The target is a DUF1127 domain-containing protein from Pseudoruegeria, with this sequence: MAYINTAAHNEFAPLRRAAELLEGFKAKRELRRKYLELYNELDALSDRDLNDIGISRYNIADIARKHVYGA
The starting binder is a nanobody, and residue numbers simply count along each chain as shown: EVQLVESGGGLVQPGGSLRLSCTTSTSLSGFSIVGWYRQAPGKQRELVASILNRGRTRYADSMKGRFTISRDNARNTVFLEMNNLTTEDTAVYYCNALLLDSELILYEYWGQGTQVTVSS

The two are predicted to dock like this:
């Protein structure tokens, strides 16, 4: 019975790790962009407009954070 | 699944008029805000007009009374009447809807966009 050494599967591990770090930075940057976009859309409403939809200006940050980050 | 379907875009000469429609797949009255944004090539997307759940309308300052947003809840449709169009109004126009539930969780929906081209 012959065994094949599978250790060679990871010869590209440094390139994969660099790509993973880059995707992580891109993901964080995209979430920040989405947060600011939503925050600014809601913040552009007047206080009267915010009241019409059932929120205050002090709710905006939490609403945008929950929408983009989930918490 | 909530869907927003825009229609009414097209080619129009300067000074002309168009009416855009956005039909929602669920009850229009359930949304907190429904409105129109536009994006011209190389520019950021900008608010054109919106209508809030109690009927108050908002317009970007640059529209200067040329555009009118209205709604028909029975047909689940929001309209944008655009008059005295110029080449600077050339853009893709997007319908957007925000739904804020009782726990303040926000849901946001976008249509696919409809092209408006103002050209002589």
């Amino acid at each position: 019975m012959a065994y094949i050494n599978t250790a060679a599967h990871n010869e590209f591990a440094p390139l994969r790790r660099a790509a993973e770090l880059l995707e992580g930075f891109k993901a964080k940057r995209e979430l920040r962009r989405k947060y600011l976009e939503l925050y600014n859309e809601l913040d552009a409403l007047s206080d009267r407009d915010l009241n019409d939809i059932g929120i205050s200006r002090y709710n905006i940050a939490d609403i945008a954070r929950k929408h983009v980050y989930g918490a | 699944e909530v869907q927003l379907v825009e229609s009414g875009g097209g080619l129009v000469q300067p000074g002309g008029s168009l009416r855009l429609s956005c039909t929602t797949s669920t009850s229009l009255s359930g949304f907190s805000i429904v409105g129109w944004y536009r994006q011209a090539p190389g520019k950021q997307r900008e608010l054109v007009a919106s209508i809030l759940n109690r009927g108050r309308t908002r317009y970007a300052d640059s529209m200067k009374g040329r555009f009118t947003i209205s709604r028909d809840n029975a047909r689940n449709t929001v309209f944008l009447e655009m008059n005295n169009l110029t080449t600077e109004d050339t853009a893709v126009y997007y319908c957007n809807a925000l739904l804020l539930d009782s726990e303040l969780i926000l849901y946001e929906y976008w249509g696919q966009g409809t092209q408006v081209t103002v050209s002589s």
Every structure and every binding effect described here is a computed estimate, and only experiments could confirm it.

The first step makes one replacement in the starting design, which serves as the first parent: threonine in place of Ser32, in the first CDR loop. Predicted affinity is essentially unchanged, so the parent stays. Ser32 rests against the target's Ile53, on a helix, and Thr32 does the same. Elsewhere, the binder's Leu100 loses its contact with the target's Ile55. The two side chains are both small and carry a hydroxyl, which probably explains why the swap matters so little.

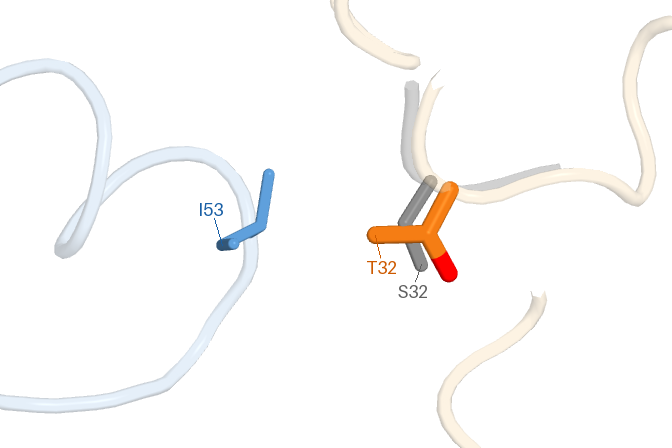
Close-up of threonine in place of Ser32, with the old side chain in gray, the new one in orange and the target's Ile53 in blue. These views use one predicted model apiece and draw its polar contacts as dashes; some don't hold up in repeat predictions, and the text doesn't count them.

The next step makes two replacements in the third CDR loop: tyrosine in place of Leu98 and isoleucine in place of Leu104. The pair is predicted to bind more weakly, and the parent is kept. Leu98 only grazes the target's Leu42, while Tyr98 settles against Leu38. Ile104 keeps the old contact with Ile63 and adds Asn59 and Lys66. Around them, however, the binder's Leu100 lets go of Ile63 and its Leu106 loses side-chain contact with His67. Disturbed nonpolar packing may be the cost, but the pair cannot say which replacement is responsible.

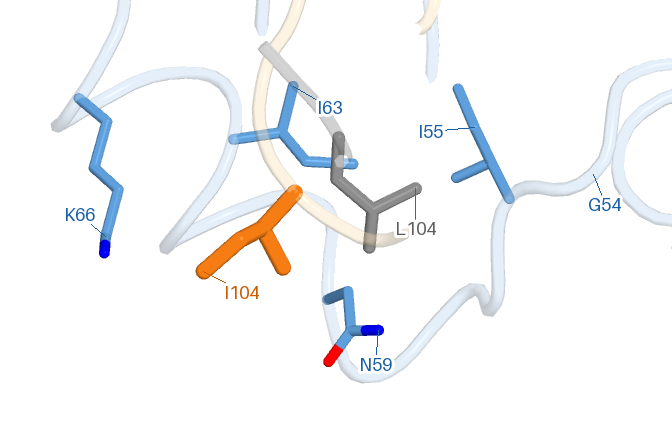
Close-up of isoleucine in place of Leu104, with the target's Gly54, Ile55, Asn59, Ile63 and Lys66.

Now leucine goes in place of Ser32 and asparagine in place of Arg56, which sits in the second CDR loop. Together they are computed to be strongly unfavorable, and the parent stands. In the parent, Arg56 forms salt bridges with the target's Asp49 and Asp52, although it also lies against Arg48, a like charge. With both replacements the model finds no reliable placement, so the new contacts cannot be read. Asparagine has no charge to offer the two aspartates, a plausible reason for the drop, though Leu32 may contribute.

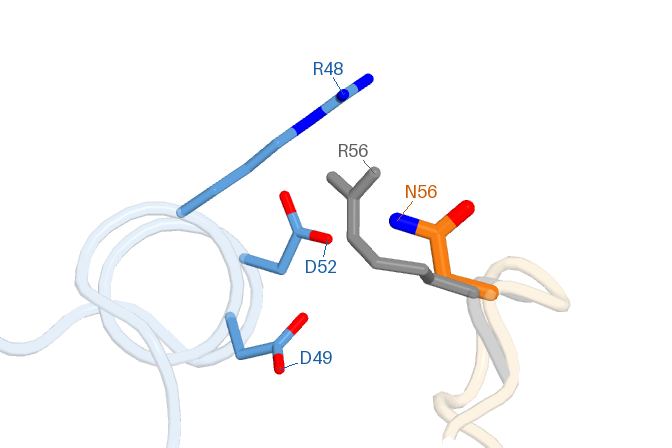
Close-up of asparagine in place of Arg56, laid onto the earlier design's pose, with the target's Arg48, Asp49 and Asp52.

Two larger aromatic side chains come next: phenylalanine in place of Leu52, in the second CDR loop, and tryptophan in place of Leu106, in the third. Predicted affinity is lower, and neither is carried forward. Phe52 still touches the target's Asp49 and Ile53, just as Leu52 does. Trp106 keeps Leu38, Ile63 and the backbone hydrogen bond to His67, gains Leu42 and Ile53, and gives up its side-chain contact with His67. The contacts alone do not explain the loss; the added bulk may fit poorly at one site or both.

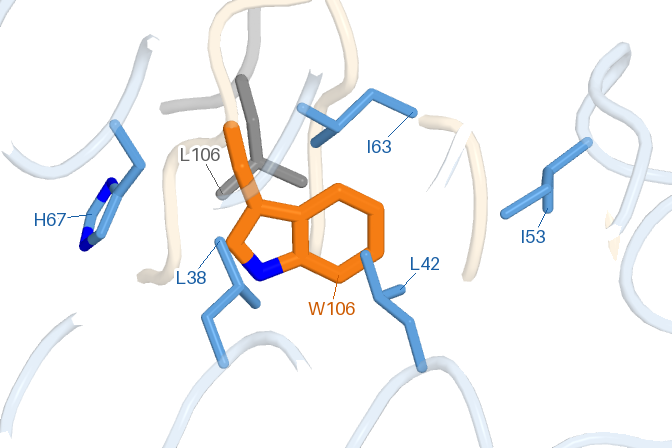
Close-up of tryptophan in place of Leu106, with the target's Leu38, Leu42, Ile53, Ile63 and His67.

This step places arginine at two neighboring positions of the second CDR loop, in place of Leu52 and in place of Asn53. The double replacement is predicted to bind far more weakly, so the parent remains. Leu52 lies against the target's Asp49 and Ile53, and Asn53 lightly brushes Asp52 and Ile53. Once both are arginine, the model no longer settles on a trustworthy pose. Acidic residues are close by, yet extra positive charge does not help; a likely reason is that a charged side chain is a poor stand-in for leucine beside Ile53.

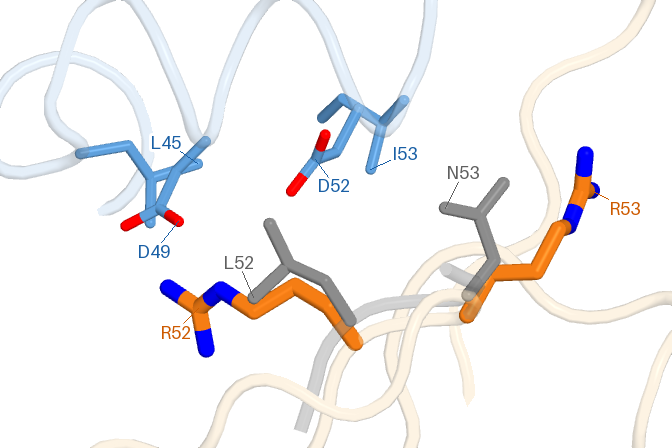
Close-up of arginine in place of Leu52 and of Asn53, with the target's Leu45, Asp49, Asp52 and Ile53.

Leucine in place of Phe31, in the first CDR loop, is the next replacement. Predicted affinity holds level, and the parent is retained. Neither Phe31 nor Leu31 makes a lasting contact with the target, which fits the flat result. The model does show a new hydrogen bond between the binder's Glu108 and the target's His67, but no predicted gain comes with it.

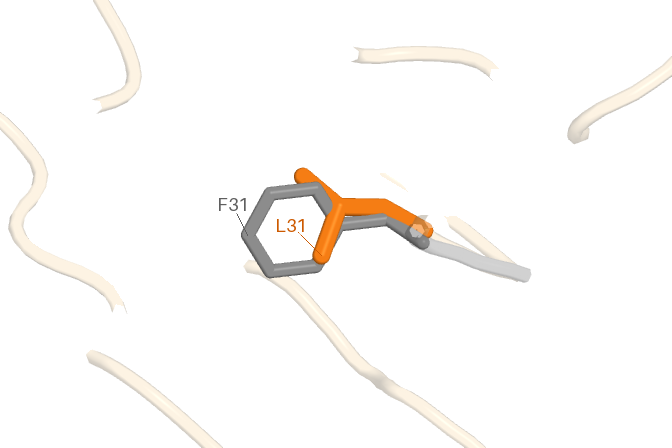
Close-up of leucine in place of Phe31, where no target residue is close enough to be drawn.

Next come methionine in place of Asn53 and arginine in place of Leu100, in the third CDR loop. The combination is computed to be unfavorable, and the parent is kept. Leu100 sits against the target's Ile55 and Ile63. Arg100 instead hydrogen-bonds to the backbone of Ile53 and Gly54 and lies along Gly54 and Ile55, losing Ile63. Met53 has no steady partner, where Asn53 had only a faint one. Trading a nonpolar side chain for a charged one near Ile63 may outweigh the new hydrogen bonds, though Met53 could share the blame.

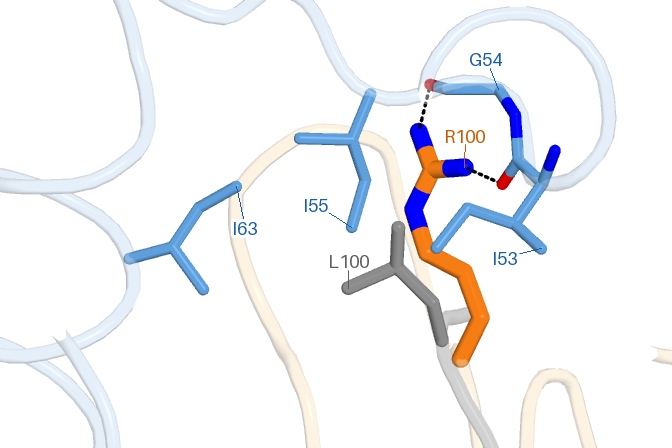
Close-up of arginine in place of Leu100, with the target's Ile53, Gly54, Ile55 and Ile63.

Serine now goes in place of Arg54, in the second CDR loop. It is predicted to bind about as tightly as the parent, which therefore stays. Arg54 touches the target's Asp52, and so does the much shorter Ser54. Since the positive charge disappears without a predicted penalty, it probably adds little at this position.

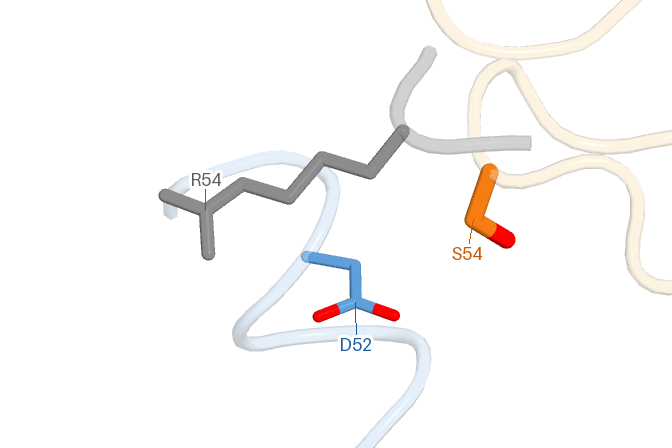
Close-up of serine in place of Arg54, with the target's Asp52.

The same position changes again in this step, with methionine in place of Arg54, alongside tyrosine in place of Leu104. Predicted affinity is lower for the pair, and the parent stands. Met54 still reaches Asp52. Tyr104 shifts its contact from the target's Ile63, on a helix, to Ile55, in a loop. The lost nonpolar contact with Ile63 is one possible reason, but the two effects are not separated.

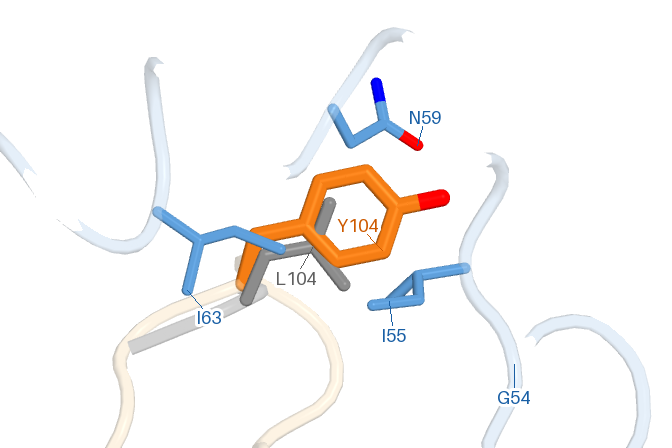
Close-up of tyrosine in place of Leu104, with the target's Gly54, Ile55, Asn59 and Ile63.

Threonine in place of Ser32 returns, this time together with isoleucine in place of Leu100. The pair is predicted to bind more tightly, and this design becomes the new parent. Thr32 keeps its contact with Ile53. Ile100 stays against Ile55 but no longer touches Ile63, and the binder's Glu108 gains a hydrogen bond to His67. Because threonine alone made no difference earlier, isoleucine is the likelier contributor, though the two may work together. Its shape may simply suit the spot beside Ile55.

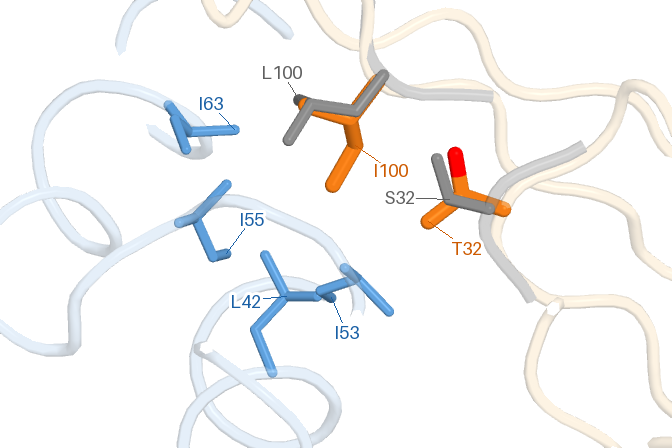
Close-up of isoleucine in place of Leu100 and threonine in place of Ser32, with the target's Leu42, Ile53, Ile55 and Ile63.

Two charged side chains enter the third CDR loop of the new parent: arginine in place of Ile100 and glutamate in place of Leu104. They are computed to be strongly unfavorable, and the parent is unchanged. Arg100 hydrogen-bonds to the backbone of Gly54 and still lies against Ile55. Leu104 touches the target's Asn59 and Ile63, whereas Glu104 holds no steady contact. Putting charge where nonpolar side chains had met isoleucines probably hurts, but the shares of the two replacements are unknown.

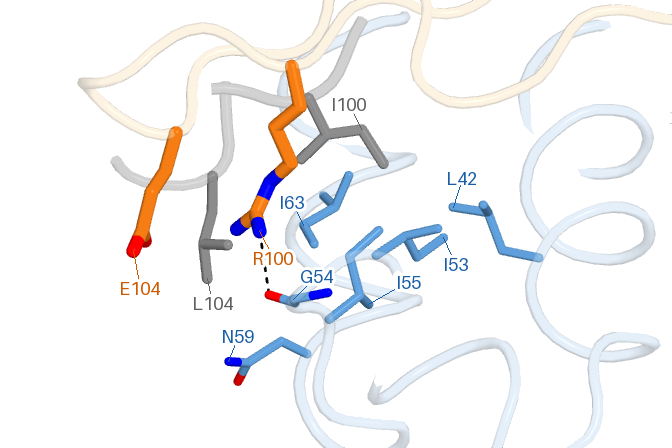
Close-up of arginine in place of Ile100 and glutamate in place of Leu104, with the target's Leu42, Ile53, Gly54, Ile55, Asn59 and Ile63.

Here valine goes in place of Leu104, on its own. Predicted affinity is higher, and the valine is carried into a new parent. Val104 keeps Ile63 and drops Asn59. Other parts of the binder now meet the target: Tyr37 touches Glu37, Gln44 touches Arg33, and Leu98 touches Leu38. A smaller side chain that is still nonpolar may let the surroundings fit more closely.

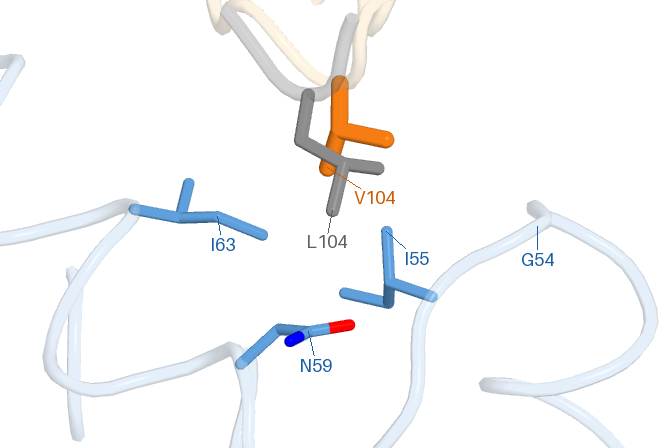
Close-up of valine in place of Leu104, with the target's Gly54, Ile55, Asn59 and Ile63.

The second CDR loop now loses two arginines, with threonine in place of Arg54 and asparagine in place of Arg58. The double replacement is computed to be favorable and becomes the new parent. In the previous one, Arg54 forms a salt bridge with the target's Asp52, while Arg58 rests against Ala44 and Leu45. Thr54 and Asn58 keep only faint versions of these contacts. The binder's Leu47 gains Glu41, but its Leu52 loses Leu45. These contacts do not account for the gain, nor show which replacement matters more.

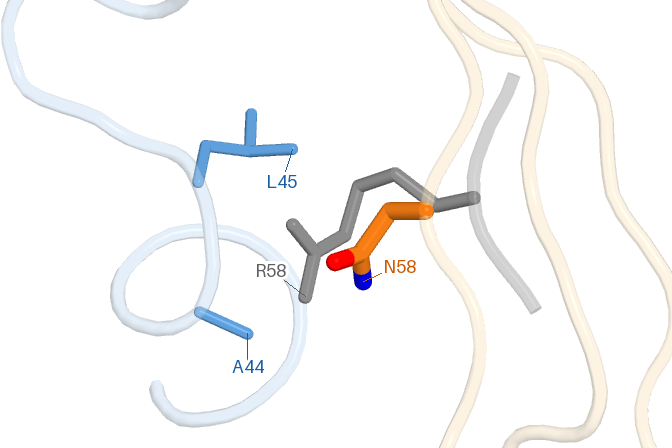
Close-up of asparagine in place of Arg58, with the target's Ala44 and Leu45.

Methionine in place of Arg56 tests another arginine of that loop by itself. It is predicted to bind far more weakly, and the parent stays. Arg56 holds salt bridges with Asp49 and Asp52; Met56 finds no steady contact, and the whole pose shifts. Contacts from the binder's Gln44, Leu47 and Trp110 disappear as well. The loss of positive charge facing two aspartates is the likely reason, and escaping the like charge of Arg48 does not make up for it.

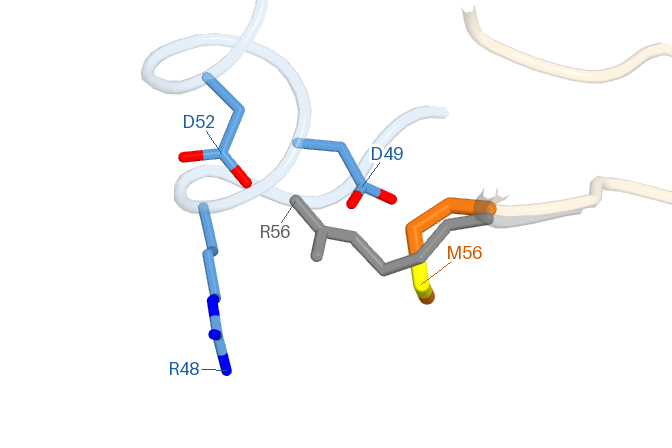
Close-up of methionine in place of Arg56, with the target's Arg48, Asp49 and Asp52.

This step puts leucine in place of both Ile100 and Val104, restoring the side chains of the starting design at those positions. Predicted affinity barely moves, and the parent is retained. Leu100 touches Ile55 and regains Ile63, Leu104 stays on Ile63, and the binder's Trp110 loses Glu37. All of these side chains are nonpolar, which may be why the exchange costs so little in this background.

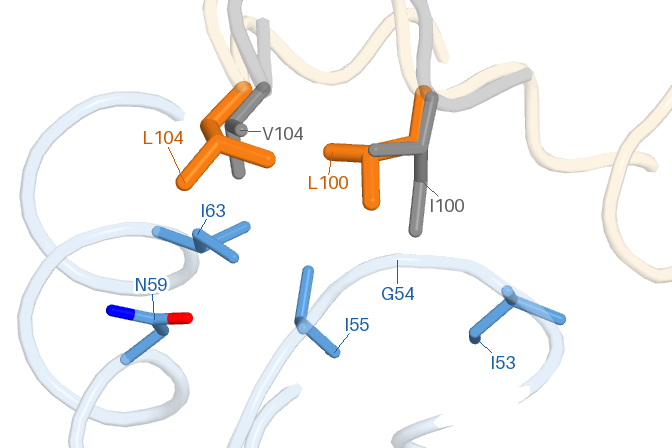
Close-up of leucine in place of Val104 and of Ile100, with the target's Ile53, Gly54, Ile55, Asn59 and Ile63.

Tyrosine in place of Leu52 is a single replacement in the second CDR loop. It is computed to be strongly unfavorable, so the parent holds. Leu52 lies against Asp49 and Ile53; with Tyr52, the model reaches no dependable pose, and its contacts cannot be judged. Tyrosine is bulkier and more polar than leucine, and either property may be the problem.

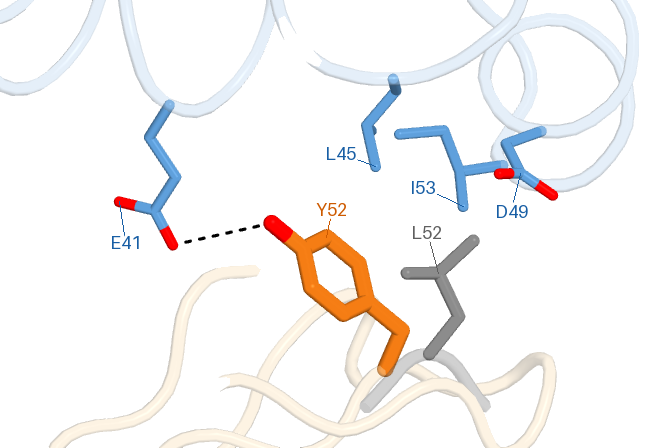
Close-up of tyrosine in place of Leu52, with the target's Glu41, Leu45, Asp49 and Ile53.

The best design overall is therefore the parent that survives this step. It carries Thr32, Thr54, Asn58, Ile100 and Val104, and it is predicted to bind far more tightly than the starting nanobody: EVQLVESGGGLVQPGGSLRLSCTTSTSLSGFTIVGWYRQAPGKQRELVASILNTGRTNYADSMKGRFTISRDNARNTVFLEMNNLTTEDTAVYYCNALLIDSEVILYEYWGQGTQVTVSS

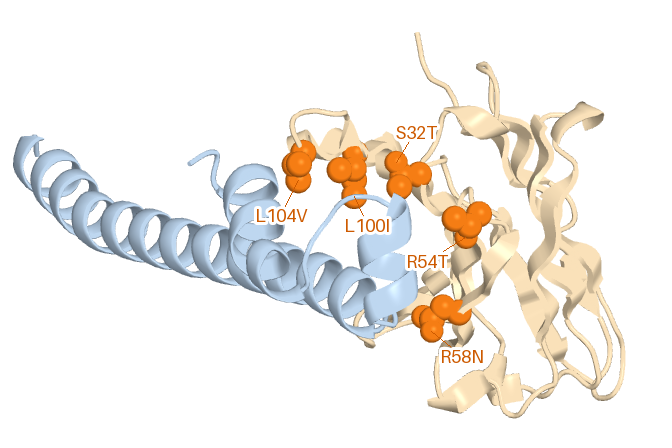
The whole final complex, with the target in pale blue, the binder in pale orange and the side chains that differ from the start as orange spheres.

What the predictions favor is a mostly nonpolar contact surface with positive charge in the right place. The clearest demand is at position 56, where arginine faces the target's Asp49 and Asp52; methionine alone is costly there, and asparagine fails in a pair. Position 52 wants leucine against Ile53. Tyrosine alone is costly, and phenylalanine and arginine also do poorly, though only in company.

Positions 100 and 104 call for uncharged, nonpolar side chains near Ile55 and Ile63. Isoleucine and valine serve well, but restoring both leucines costs almost nothing, so the preference among these shapes is weak. Arginine at 100, and tyrosine or glutamate at 104, appear only in weaker pairs. Leucine at 106 meets Leu38, Ile63 and His67, and tryptophan there is doubtful because it was never tried alone.

Other positions are more forgiving. Serine and threonine are interchangeable at 32, position 31 tolerates leucine, and position 54 does not need its arginine. Asparagine at 58 is acceptable alongside Thr54. The binder's Ile33 against Ile53, its Arg45 in a salt bridge with Glu37, and its Glu108 hydrogen-bonded to His67 also look useful, but no replacement tests them. The broad advice is to keep Arg56, keep the side chains that face the isoleucines nonpolar, and avoid adding charge or bulk there without testing each change singly.